Client: The target is a glyoxalase from Pseudomonadota: MEQNIRHAANWFEIPVQDLPRAQRFYETLLGHPLRLEQLGAYSLAVFPSDAAGAGGCLLHGGETPAPSTQGTLVYLNAMPSLDTVVARVEAAGGKVSMPRVDLPGDLGCFAHVLDTEGNRIGLHALA

The starting binder is a nanobody, numbered sequentially: QVQLQESGGGLVQAGGSLRLSCAASGNPSARIVMGWYRQAPGKEREFVAAILGGGIIAYADSVKGRFTISRDNAKNTVYLQMNSLKPEDTAVYYCASRVGQYWGQGTQVTVSS

Predicted structure:
Amino acid sequence: MEQNIRHAANWFEIPVQDLPRAQRFYETLLGHPLRLEQLGAYSLAVFPSDAAGAGGCLLHGGETPAPSTQGTLVYLNAMPSLDTVVARVEAAGGKVSMPRVDLPGDLGCFAHVLDTEGNRIGLHALA
Amino acid sequence: QVQLQESGGGLVQAGGSLRLSCAASGNPSARIVMGWYRQAPGKEREFVAAILGGGIIAYADSVKGRFTISRDNAKNTVYLQMNSLKPEDTAVYYCASRVGQYWGQGTQVTVSS
């Protein structure tokens, strides 16, 4: 019987030191709100997603790891236009660390940015 | 699609115990972060307990030490064991996933003094 792998990832968490600052950065960058939640000692800002895609959040509090440029690189959805999102990075308080790179064929493009917390974050869009 | 169905509510005397169950189905990625919330009559819904993506378990201060959240992945079920119940624990208890993106219909817990 063939096993179906629908997604490589199911949930992601971006550690942050200042949740309001980080929320403003990602909301400005991506152009949509994040939903705030308080779960005991943990504060979260939840990215919008449908059930078919991976969900994720900014995470603060408790034993949350420190923000870092090292480790796993998450590529956030920058549809419909990578250039539009990248153009907002500096105004949102971040920094472009790798400008647009086009992928072959119809695979789109990506960039890397530094958020306000010290994380390196990928951005990907089909255009 | 995520479907959440709570069960196990009922009437119990103060000091007693109940175990709530939440049967979860649908897209597995939407069921990784699971939790319990409650709403008493005339009050806003409040957080009770959650299992986060990294296995971190969070509790509201008001239930810490009395309630235990757990998960049986083979049964796709999340539990809330409620011990040392107080009248102020009276509420409709809701199972939720993705930090309140998806909700069950709720199960009533009534604690009499």

Consultant: Every structure and binding outcome here is computed, not measured.

Client: Is the mutant with binder glycine 100 to asparagine going to bind worse?

Consultant: No, it is predicted to bind better, and becomes the parent sequence. In CDR3, Gly100 only grazes target Arg35, whereas Asn100 packs against target Glu37 and hydrogen-bonds to it. Its amide probably suits that acidic partner.

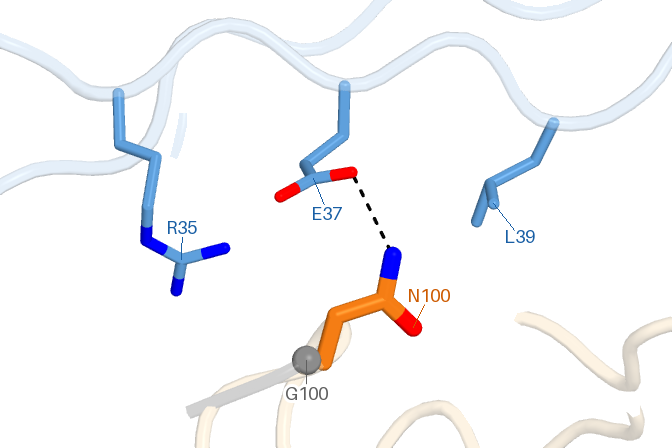
Glycine 100 to asparagine near target Arg35, Glu37 and Leu39, with old side chains gray, new ones orange and target residues blue. Here and below, any dashes link polar atoms that lie close in one sampled model; the text goes by what most predictions agree on, which may be fewer bonds.

Client: Could serine 29 to leucine with leucine 52 to methionine give a tighter hold?

Consultant: No, a far looser one is predicted, so the parent stays. Ser29 in CDR1 hydrogen-bonds to the target backbone at Ala51 and Gly53, and Leu52 in CDR2 rests on target Leu39 and Tyr42. Losing the hydroxyl may matter, but the mutant has no reliable pose to examine.

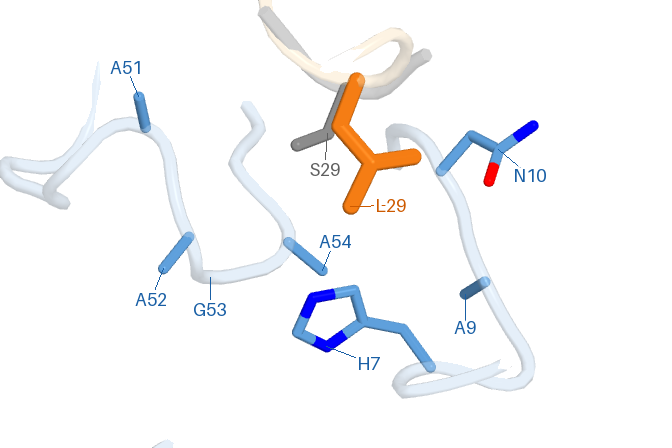
Serine 29 to leucine near target Asn10, Ala51 and Gly53.

Client: Do valine 99 to glycine and asparagine 100 to tryptophan disrupt association?

Consultant: Yes, severely in the prediction, and neither is kept. Val99 nestles among target Trp11, Glu37, Leu44 and Val46. Glycine would empty that largely hydrophobic patch, while tryptophan replaces the amide bonded to Glu37. With no dependable pose, either could be responsible.

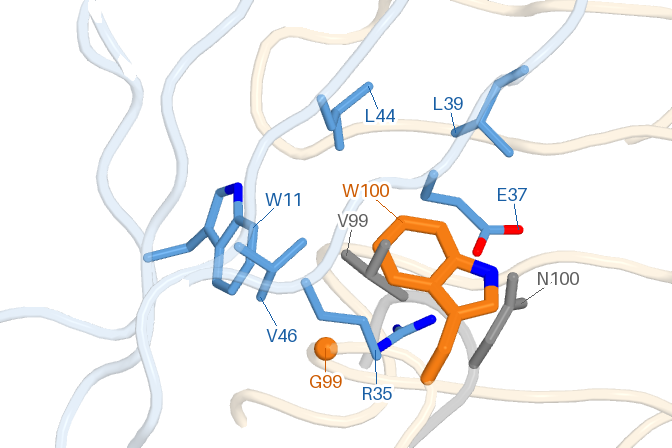
Valine 99 to glycine and asparagine 100 to tryptophan near target Trp11, Glu37, Leu44 and Val46.

Client: Following alanine 50 to arginine and arginine 98 to glycine, how does binding compare with the parent sequence?

Consultant: It is predicted to be far worse, without a settled pose, so both are dropped. Binder Ala50 just brushes target Leu39, where arginine may fit poorly. Glycine cannot reproduce Arg98's hydrogen bonds to target Ser49 and the backbone of target Asp50 and Gly53.

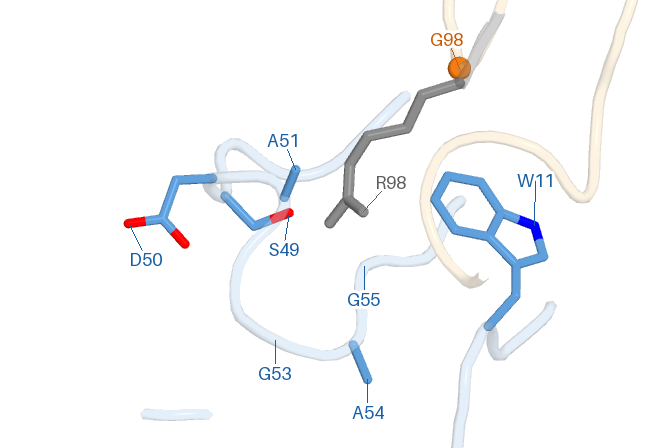
Arginine 98 to glycine, laid onto the parent's pose, near target Ser49, Asp50 and Gly53.

Client: What do proline 28 to valine and tyrosine 102 to arginine do to binding?

Consultant: Decline, predicted to be steep, so the parent stands. Pro28 hardly meets the target, though it may stiffen CDR1, and Tyr102 lies against target Ala51. The mutant cannot be placed reliably, leaving the cause open.

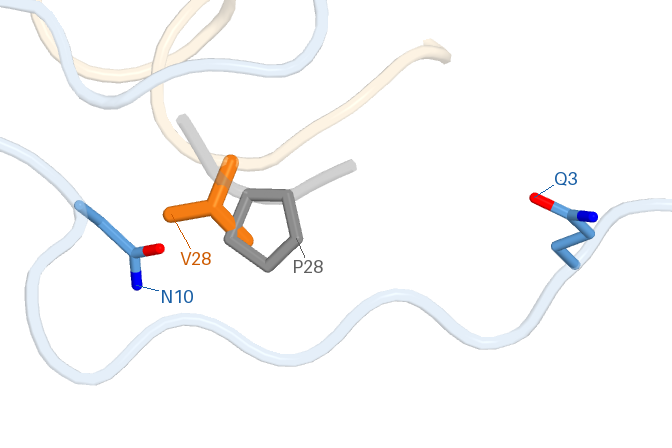
Proline 28 to valine near target Gln3 and Asn10.

Client: Is the mutant with serine 29 to threonine and isoleucine 32 to alanine going to bind worse?

Consultant: No, better by prediction, and both substitutions carry forward. Thr29 keeps serine's hydrogen bonds and extends its packing from target Asn10 to His7, Gly53 and Ala54. Ala32 gives up target Asn10 but still touches Trp11, which binder Val33 and Arg98 now reach too. The smaller residue may let CDR1 settle closer.

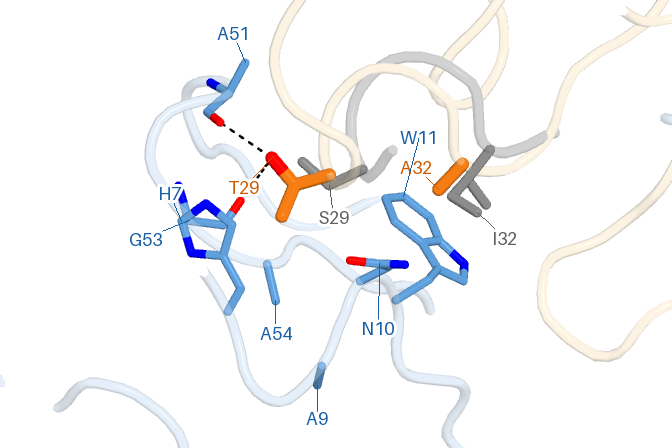
Serine 29 to threonine and isoleucine 32 to alanine near target His7, Asn10, Trp11 and Ala51.

Client: Could alanine 30 to arginine tighten the hold?

Consultant: No, the modelled hold is looser, so alanine stays. Ala30 only skims target Ala51, while Arg30 packs there and bonds to its backbone. However, binder Asn27 and Thr29 lose their own bonds to that target loop, so the gain apparently comes at the neighbors' expense.

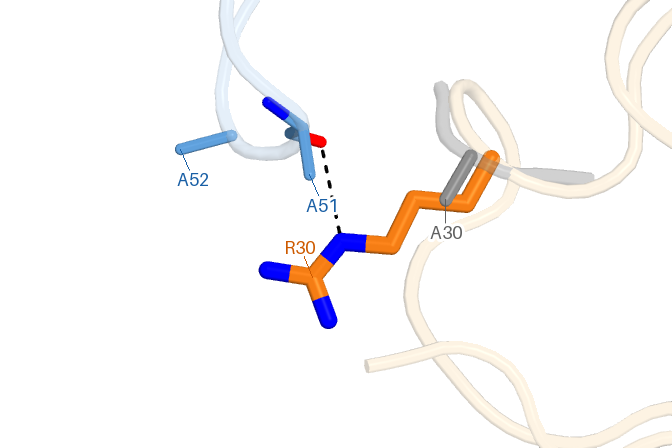
Alanine 30 to arginine near target Ala51 and Ala52.

Client: Does alanine 30 to arginine together with arginine 98 to asparagine disrupt association?

Consultant: Yes, the predicted disruption is large, and the parent is unchanged. Arg30 takes over Arg98's bonds to target Ser49, Asp50 and Gly53, while Asn98 makes only a backbone bond to target Arg35. Binder Thr29 also loses contacts. Reaching this loop from position 30 seems a poor replacement.

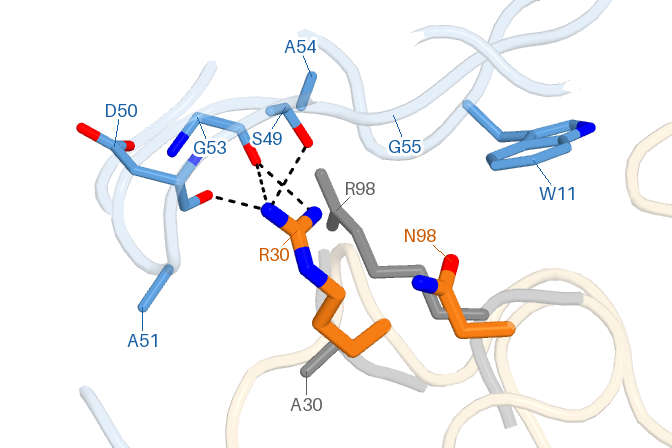
Arginine 98 to asparagine and alanine 30 to arginine near target Trp11, Ser49, Asp50 and Gly53.

Client: After isoleucine 56 to lysine and arginine 98 to lysine, how does the mutant compare?

Consultant: It is predicted to bind better, and becomes the parent sequence. Lys56 in CDR2 keeps isoleucine's packing on target Tyr42 and adds a salt bridge to target Glu13. Lys98 preserves arginine's contacts with target Trp11, Ser49, Asp50 and Gly53. The new charge pair is a plausible cause, though neither substitution appears alone.

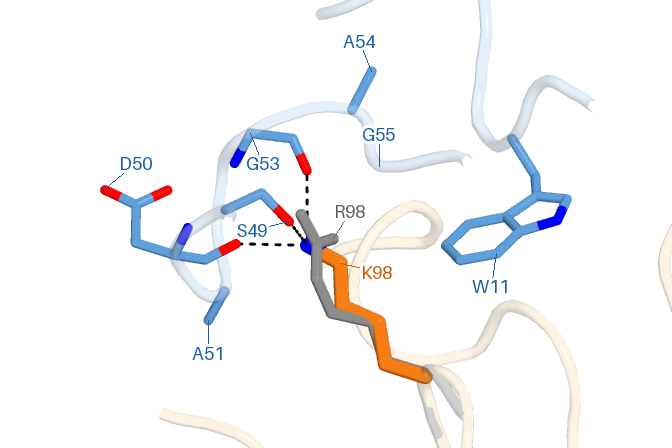
Arginine 98 to lysine near target Trp11, Ser49, Asp50 and Gly53.

Client: What verdict describes binding with proline 28 to alanine, threonine 29 to asparagine and leucine 52 to glutamate?

Consultant: Decline, a large computed one, so none is retained. No trustworthy pose emerges. Asn29 may not match threonine's fit against the target loop, Ala28 may loosen CDR1, and Glu52 would bring charge to a nonpolar contact with target Leu39 and Tyr42.

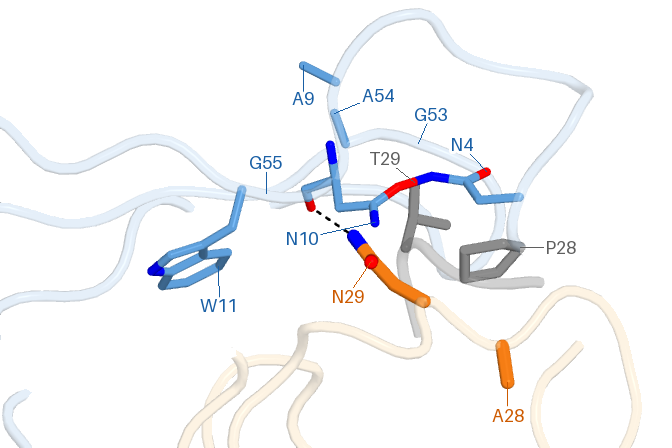
Threonine 29 to asparagine and proline 28 to alanine near target Asn10, Gly53 and Ala54.

Client: Is the alanine 32 to isoleucine mutant going to bind worse?

Consultant: Yes, far worse in the prediction, so Ala32 remains. Isoleucine adds target Asn10 to the Trp11 contact, but binder Thr29 loses its bond to target Ala52 and its packing on target Gly53 and Ala54. This isolated reversal suggests that bulk here displaces CDR1.

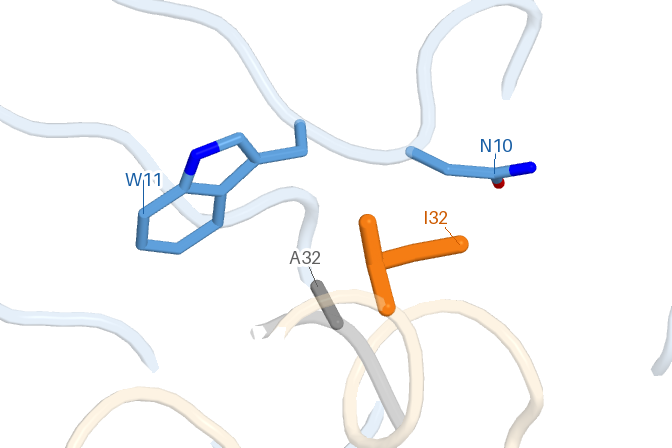
Alanine 32 to isoleucine near target Asn10 and Trp11.

Client: Could threonine 29 to isoleucine, glycine 53 to tyrosine and alanine 58 to proline give a tighter hold?

Consultant: No, a much looser hold is expected, and all are discarded. Ile29 lacks threonine's hydrogen bonds. Binder Tyr53 loses glycine's backbone bond to target Glu13 and leans on target Trp11, perhaps displacing binder Ala32, Val33 and Lys98, which all lose that ring. Pro58 adds packing on target Leu39.

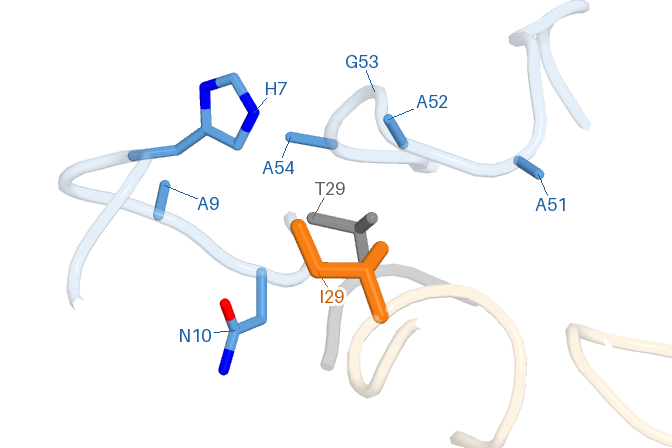
Threonine 29 to isoleucine near target His7, Ala51, Ala52 and Gly53.

Client: Do alanine 32 to aspartate, glycine 53 to leucine and tyrosine 102 to tryptophan disrupt association?

Consultant: Yes, heavily by prediction, so the parent stays. With the pose uncertain, the reasons are guesses: Asp32 puts charge against target Trp11, Leu53 adds bulk near target Glu13, and Trp102 may upset tyrosine's packing and hydrogen bond at target Ala51.

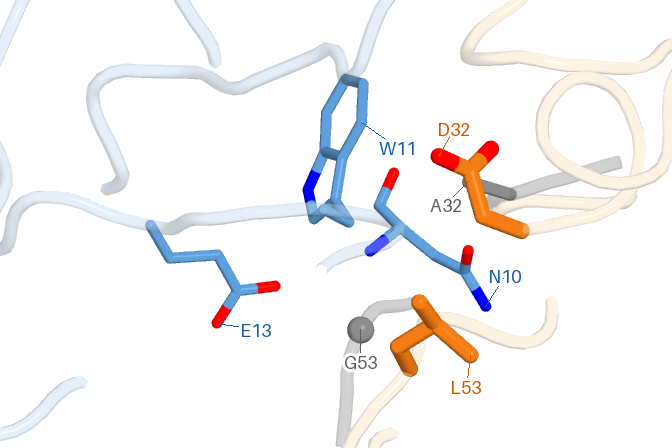
Alanine 32 to aspartate and glycine 53 to leucine near target Asn10, Trp11 and Glu13.

Client: Following asparagine 100 to isoleucine, how does binding compare?

Consultant: It is modelled as far worse than the parent's, so Asn100 stays. Isoleucine loses both the hydrogen bond and the packing with target Glu37, merely brushing target Arg35. This supports the idea that the position needs a polar partner for the glutamate.

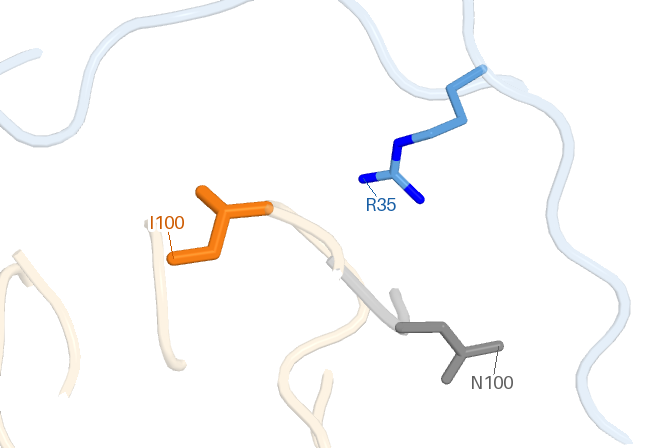
Asparagine 100 to isoleucine near target Arg35, with the old binder laid onto the new pose.

Client: What comes of alanine 30 to leucine with valine 99 to lysine?

Consultant: Decline, as predicted against the parent, which stands. Leu30 touches target Ala51 just as alanine does. Lys99 abandons target Glu37, Leu44 and Val46 for the Ser49 loop, where binder Lys98 loses a bond. The two lysines probably compete, leaving the hydrophobic patch underfilled.

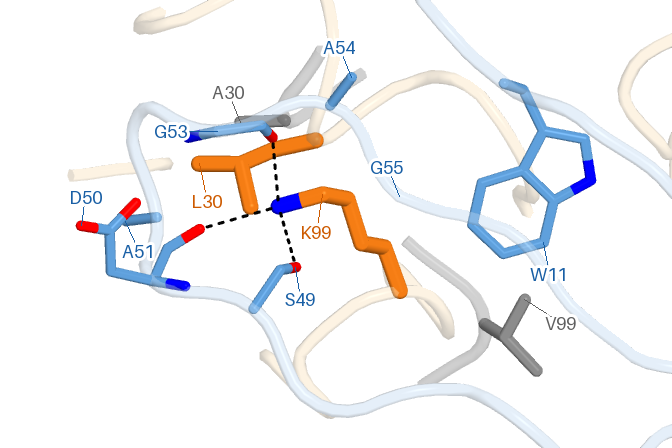
Valine 99 to lysine and alanine 30 to leucine near target Trp11, Ser49, Asp50 and Gly53.

Client: Is the mutant with asparagine 27 to aspartate, alanine 30 to serine and leucine 52 to tryptophan going to bind worse?

Consultant: No, it is predicted to bind better, and all three are kept. Asp27 hydrogen-bonds to target His7 and packs on Ala52, which asparagine only grazes. Trp52 retains leucine's packing on target Leu39 and Tyr42 and adds a hydrogen bond to Glu13. Ser30 has less contact with target Ala51. The new bonds may explain the gain, but the credit cannot be divided.

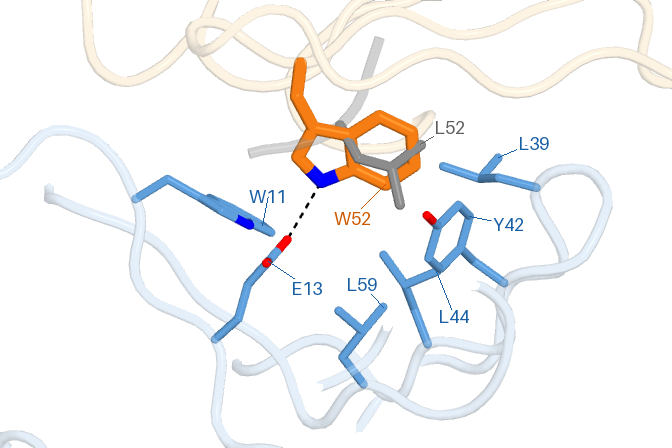
Leucine 52 to tryptophan near target Glu13, Leu39 and Tyr42.

Client: Which design is best overall?

Consultant: That last mutant, with a confidently modelled interface and far better predicted binding than the start: QVQLQESGGGLVQAGGSLRLSCAASGDPTSRAVMGWYRQAPGKEREFVAAIWGGGKIAYADSVKGRFTISRDNAKNTVYLQMNSLKPEDTAVYYCASKVNQYWGQGTQVTVSS

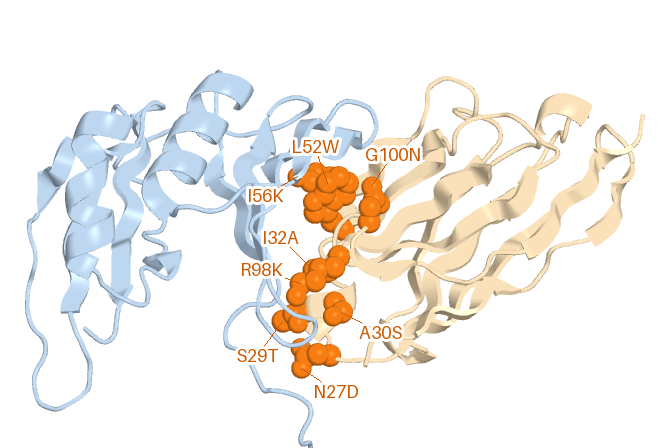
The final complex, with the target pale blue, the binder pale orange and side chains that differ from the start as orange spheres.

Client: What does this target want from a binder?

Consultant: In CDR3, the predictions favor a long, positive residue at 98 for the target's Ser49 loop, valine at 99 for the patch around target Trp11, Leu44 and Val46, and asparagine at 100 for target Glu37, with Tyr102 retained against target Ala51. In CDR1, they favor threonine at 29 for backbone hydrogen bonds, small residues at 30 and 32, and aspartate at 27 facing target His7. In CDR2, they favor tryptophan at 52 and lysine at 56, each packing on target Tyr42 while engaging Glu13, with glycine left at 53.

The single substitutions argue against arginine at 30 and isoleucine at 32 or 100. The combined ones warn, less surely, against removing the hydroxyl at 29, shortening 98, charging 99 or enlarging 53. A new contact seems most useful when it leaves its neighbors' hydrogen bonds intact.